# Reshaping a minibinder against a DUF3168 domain-containing protein

The target was a DUF3168 domain-containing protein.

Target sequence: MTFFAVRDEIAEKLKEIPEFLKIYTPLNSVGVTEMSQVTPSAHVNFVRIDKKASAGRGSVNQIGQQWAVTVACRNAQSQMTDGRAVSDEAGLLAEKVIELLPGWQPQASRTALEFISVRDGYSPGFAYITIIFESQKFI

Starting binder sequence: SLELEFARLIAKLSEMVKRSNLSRAEAREEMQRIIDEFARESPEARRAVQAFKFSLQLQVPILLSMVQ

A model of the two together, with the target as the first chain:
């Protein structure tokens, strides 16, 4: 079982949301730029590891791996009324991710994915919403 | 592998944020310093930073949101 097994399972699971035209991980984003990315899309990335517990005088460790799913939507410059349409699209897709992933247990995870947090972000021309999930592993 | 080097960089940035009492602005500056130093450690580290540049650009704001 590899370090990125859960990341790859998340990326595969996200294909169940047909509105995403592309699911990125670092491996298939080599050479991709913000301007060249396909949208609407989801990006799945490693964030960090937290030690949760240990037993057996430190010989058994429970760790949490945190994964970020970032929804990316392109700003539609043709909109006459407001820029909020891009943010609304990203929000609807983020809701679909939050409906899909929490409670689902990847094969590489000891537990079902746990929803941790959500935040938004922006750049000129793009709306991003990032959702953090955690999986558990014993080592 | 380049993916593991990239994960090593992300772990270094995450650890700095976790342990620091820096402001968000100071943490951003420290992240850039860590990225630059990491890229100078080896040709493989430099290649990981270059190969995963977009992923890194997405990750920096995520990590900065954890500063507190």
């Amino acid at each position: 079982m590899t370090f990125f097994a859960v990341r790859d399972e998340i990326a595969e699971k996200l294909k169940e949301i047909p509105e995403f035209l592309k699911i990125y991980t670092p491996l298939n984003s080599v050479g991709v730029t913000e301007m060249s990315q396909v949208t609407p899309s989801a990006h799945v990335n490693f964030v960090r590891i937290d030690k949760k517990a240990s037993a057996g005088r430190g010989s058994v460790n429970q760790i949490g791996q945190q994964w970020a799913v970032t929804v990316a939507c392109r700003n539609a410059q043709s909109q006459m009324t407001d820029g909020r349409a891009v943010s609304d699209e990203a929000g609807l897709l983020a809701e679909k991710v939050i409906e899909l992933l929490p409670g689902w247990q990847p094969q590489a995870s000891r537990t079902a994915l746990e929803f941790i947090s959500v935040r938004d972000g922006y750049s000129p021309g793009f709306a991003y919403i990032t959702i953090i999930f955690e999986s558990q592993k014993f080592i | 592998s380049l993916e593991l080097e990239f994960a090593r960089l992300i772990a270094k940035l995450s650890e700095m944020v976790k342990r620091s009492n820096l402001s968000r602005a100071e943490a951003r500056e420290e992240m850039q310093r860590i990225i630059d130093e990491f890229a100078r450690e080896s040709p493989e580290a430099r290649r990981a930073v270059q190969a995963f540049k977009f992923s890194l650009q997405l990750q920096v704001p995520i990590l900065l949101s954890m500063v507190q």

All structures and effects on binding described here were predicted by computation, not measured by experiment.

## Along the target's strands

The first design changed L to I at position 58 and P to I at position 61, both in binder helix 3. It ranked higher than the start and became the template. Like the leucine, I58 lay against target H43 and Y128. Whereas P61 had only grazed target R119, I61 rested on Y128. Removing a helix-straining proline and covering an aromatic ring could both have helped.

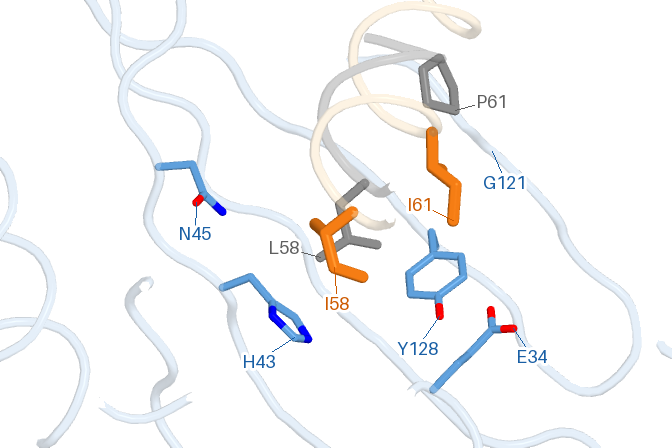
The substitutions at 58 and 61 near target H43 and Y128, with old side chains gray, new ones orange and target residues blue. Each close-up shows one of several predicted models, with close polar atoms joined by dashes; the discussion ignores those that don't recur across predictions.

Changing S to N at position 14 in helix 1 and L to T at position 63 in helix 3 lowered the ranking. S14 had hydrogen-bonded to the backbone of target V47 and also engaged R48; N14 kept only the V47 bond. T63 gave up the leucine's faint contact with V47, and binder Q59 lost its hold on target N45 and F46.

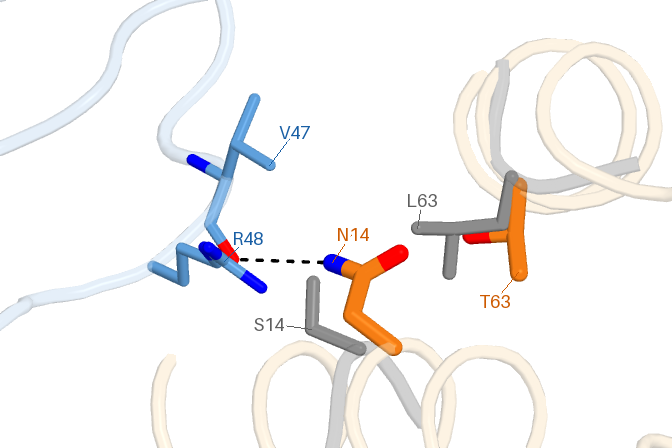
S to N at 14 and L to T at 63, with target V47 and R48.

With A to M at position 7 in helix 1 and I to R at position 61, the design ranked below the template. M7 added target F3 to the alanine's partners, F4 and F46, but binder L4 lost F3 and F4, perhaps through crowding. R61 stayed on target Y128, formed a salt bridge with E34 and hydrogen-bonded to the Y122 backbone, yet these additions brought no net benefit.

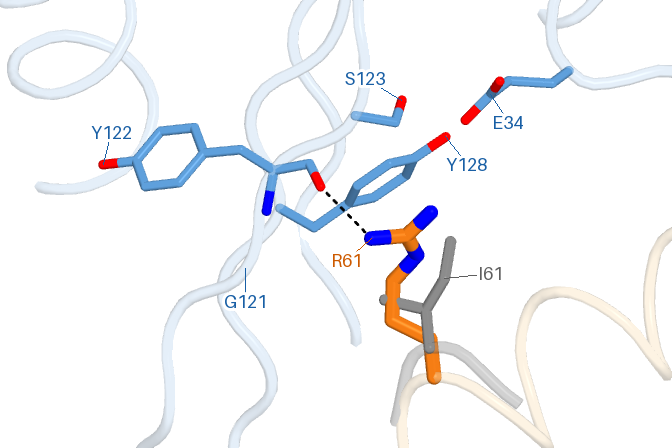
I to R at 61, with target E34, Y122 and Y128.

Next came S to R at position 14 and K to L at position 18, also in helix 1, and the design ranked far lower. R14 traded the serine's hydrogen bonds for contact with target V47 and R48, bringing positive charges together. L18 barely reached R48 and could not keep the lysine's salt bridge to target D50. Binder I10 also left target F46 and V47.

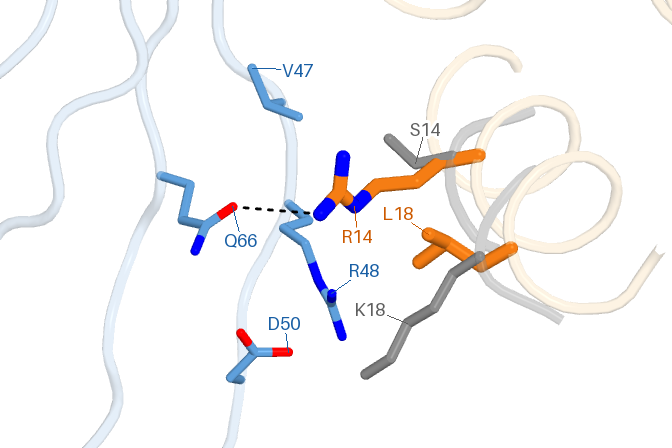
S to R at 14 and K to L at 18, with target V47, R48 and D50.

The ranking also fell steeply with S to I at position 14 and I to T at position 61. I14 touched target V47 and R48 without the serine's hydrogen bonds, while the smaller T61 only brushed target Y128. Binder I10 again lost its partners, suggesting that a bulkier residue at 14 disturbed the seating of helix 1.

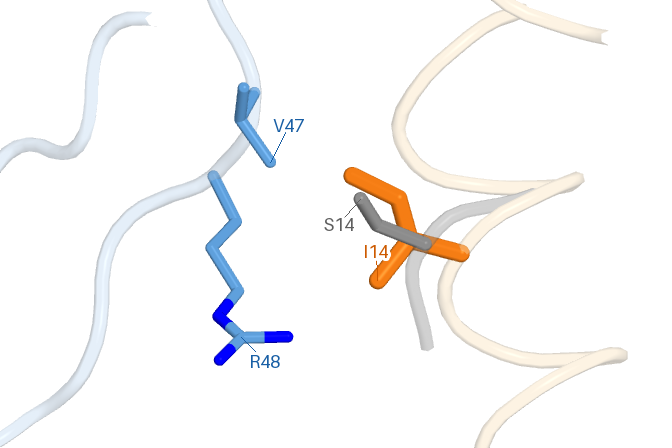
S to I at 14, with target V47 and R48.

## Around target E34, F46 and R48

A design with E to D at position 3 in helix 1 and F to L at position 54 in helix 3 ranked well below the template. D3 preserved the glutamate's contacts with target F4 and L27 and its salt bridge to R7. F54 had spread across target V32, T33, E34, Q37 and H43, but L54 missed T33 and Q37. Losing the broad ring was the likelier cause, though it was not tested alone.

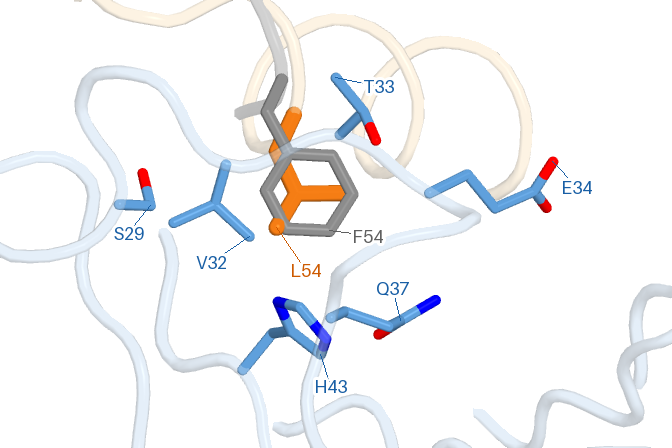
F to L at 54, with target V32, T33, E34, Q37 and H43.

Substituting I to V at position 10 in helix 1 and Q to F at position 57 in helix 3 raised the ranking, and both were carried into a new template. Though smaller, V10 still reached target F46 and V47. Q57 had hardly met target E34, whereas F57 lay against it, plausibly covering the nonpolar stem of the glutamate.

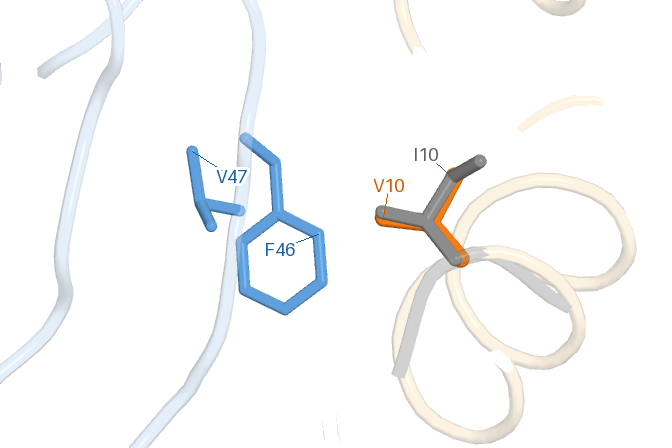
I to V at 10, with target F46 and V47.

K to E at position 18, together with Q to F at position 59 in helix 3, ranked much lower. The lysine had paired with target D50 while sitting near the like-charged R48; E18 paired with R48 instead. F59 merely skimmed target F46 and V47 and could not replace the glutamine's hydrogen bond to the F46 backbone. Farther away, binder E3 lost target F4 and R7.

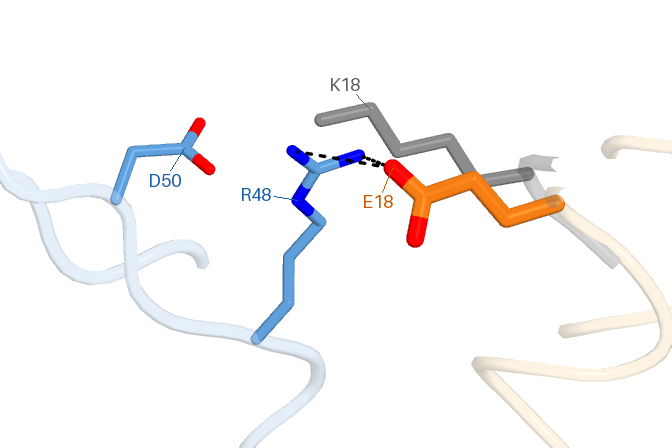
K to E at 18, with target R48 and D50.

The following design combined A to S at position 11 in helix 1, K to R at position 18 and A to K at position 51 in helix 3. It ranked higher and took over as the template. S11, like the alanine, scarcely touched target F46. R18 remained near target R48 and lost the D50 salt bridge, which did not explain a gain. K51 turned a marginal contact with target V30 into a steady one, so its long carbon chain may have contributed.

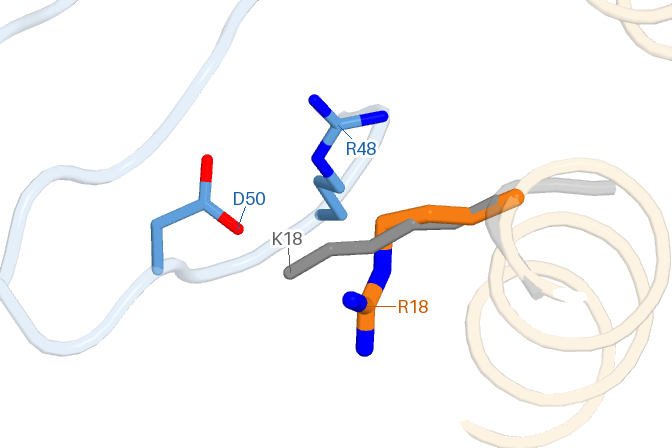
K to R at 18, with target R48 and D50.

A lower ranking followed S to V at position 11 and F to V at position 52 in helix 3. V11 made firmer contact with target F46 than the serine had, but V52 no longer reached target P26. Aromatic rings sit well against proline, and losing that pairing may have outweighed the addition. Binder L4 also came away from target F3 and F4.

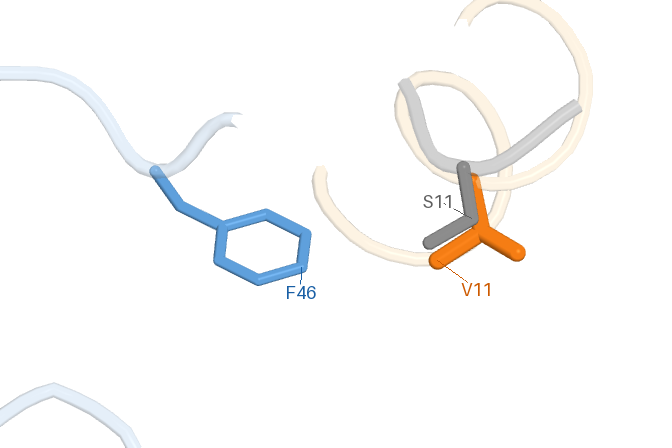
S to V at 11, with target F46.

## The loop at target P26 and its neighbours

S to F at position 55 and I to H at position 62, both in helix 3, sent the design far down the ranking. The serine had touched only target P26, while F55 also met Y24, T25, S29, H43 and N45. H62 kept target T130 but exchanged A68 for I132. Meanwhile, binder V10 lost target F46, and S14 lost its bond to V47. The large ring may have wedged the binder out of position.

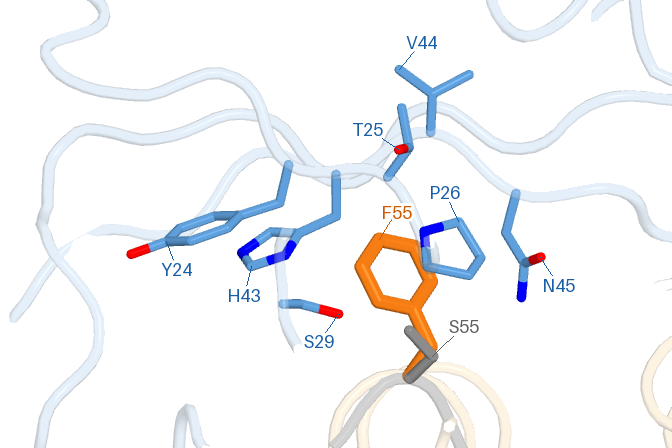
S to F at 55, with target Y24, T25, P26, S29, H43 and N45.

Another design carried S to Q at position 14, R to D at position 18 and S to Q at position 55, and ranked far beneath the template. D18 replaced repulsion from target R48 with a salt bridge, and Q55 added a hydrogen bond to target S29 while staying on P26. However, Q14 leaned on R48 and gave up the serine's bond to the V47 backbone, and binder V10 lost target F46. Enlarging either serine may have spoiled a close fit.

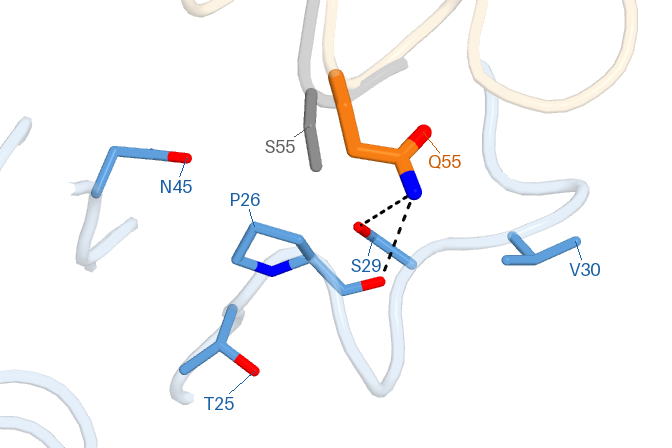
S to Q at 55, with target P26 and S29.

## From the target's phenylalanines to Y128 and T130

The combination of V to M at position 10, S to F at position 11 and Q to L at position 59 ranked far lower. M10 moved from target F46 and V47 to F4, and F11 reached F3 and F46, where the serine had made little contact. L59 lacked the glutamine's bond to the F46 backbone. Binder E3 lost all its target partners, consistent with the added bulk shifting helix 1.

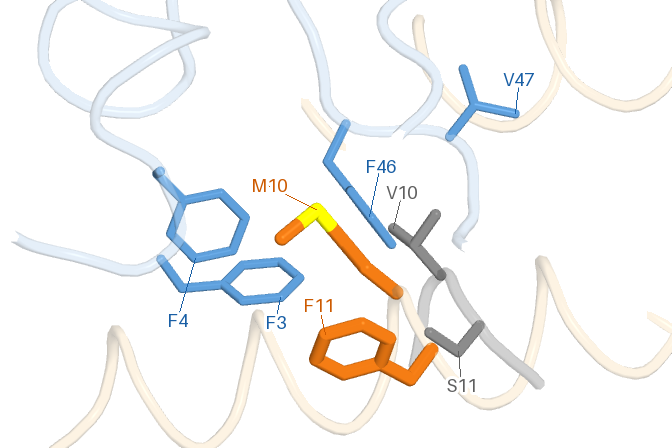
V to M at 10 and S to F at 11, with target F3, F4, F46 and V47.

Changing E to K at position 3, F to M at position 52 and I to A at position 61 caused a large drop in rank. K3 kept target L27 but lost F4 and the salt bridge to R7, as expected on reversing the charge. M52 held target P26 and added V30, while A61 was too short for target Y128. Binder L4 and A7 also shed contacts with the target's phenylalanines.

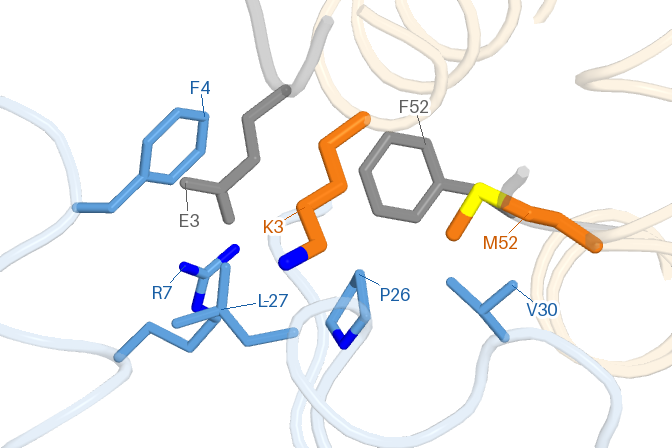
E to K at 3 and F to M at 52, with target F4, R7, P26, L27 and V30.

With A to V at position 7 and S to N at position 65 in helix 3, the design ranked much lower. V7 added target F3 to F4 and F46, but binder L4 lost F3 and F4, just as with methionine at 7. This suggested little spare room there. S65 had rested on target R119; N65 instead hydrogen-bonded to R119 through its own backbone, and also to target T130.

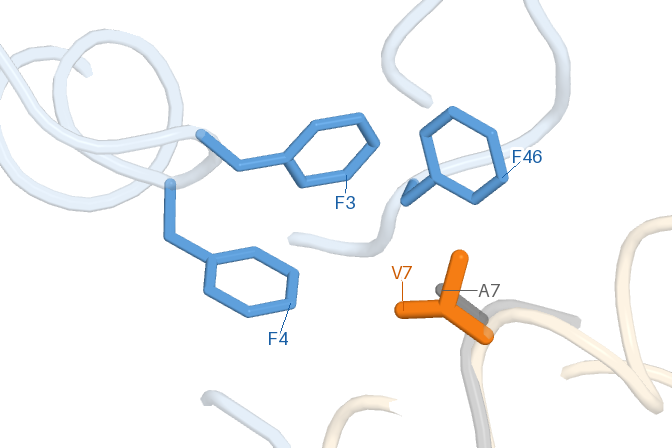
A to V at 7, with target F3, F4 and F46.

F to R at position 57 and I to T at position 62 ranked lower than the template. R57 stayed against target E34, adding a salt bridge to it and a hydrogen bond to S123. T62 hydrogen-bonded to target T70 and T130 but left A68. Polar groups must shed water to form such bonds, so these may not have repaid the loss of nonpolar surface.

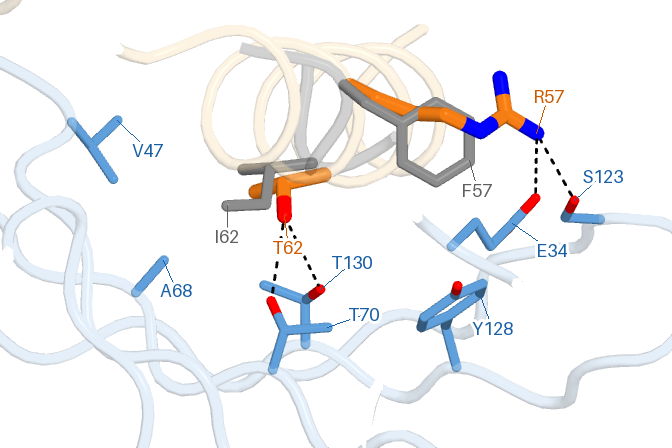
F to R at 57 and I to T at 62, with target E34, A68, T70, S123 and T130.

## The complex as a whole

The best design was the template that introduced S11, R18 and K51, and it also carried V10, F57, I58 and I61. It ranked far higher than the start, with a confidently predicted interface.

Final binder sequence: SLELEFARLVSKLSEMVRRSNLSRAEAREEMQRIIDEFARESPEARRAVQKFKFSLFIQVIILLSMVQ

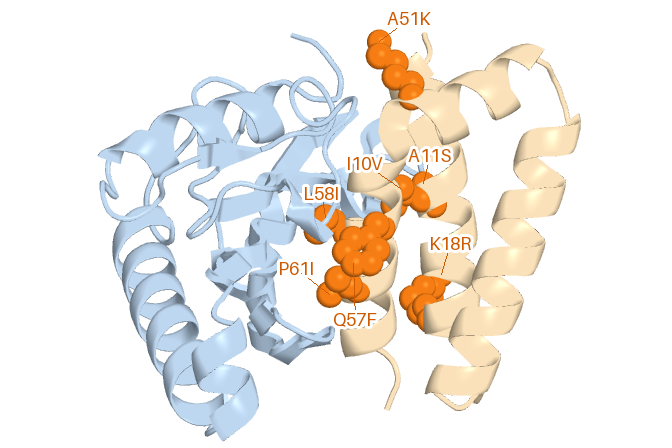
The whole final complex, with the target pale blue, the binder pale orange and side chains that differ from the start as orange spheres.

## What the target wants from a binder

Substitutions always came in groups, so preferences at single positions remained inferences. In helix 1, the predictions favored an acid at 3 facing target R7, leucine at 4 on F3 and F4, and compact side chains at 7, 10 and 11 around F46. They favored serine at 14 for bonding to the V47 backbone.

In helix 3, they favored a long side chain at 51 on target V30 and phenylalanines at 52, 54 and 57 against P26, the V32 to H43 patch and E34, respectively. Isoleucines suited 58 and 61 on Y128, and 62 on A68 and T130. Small serines at 55 and 65 and a glutamine at 59, bonded to the F46 backbone, completed the preferred surface.

The predictions argued against enlarging positions 7, 14 or 55, shrinking 54 or 61, and trading nonpolar contacts in helix 3 for polar ones. New salt bridges to target E34 or R48 never came with a higher ranking, and extra contacts at one position often coincided with losses elsewhere.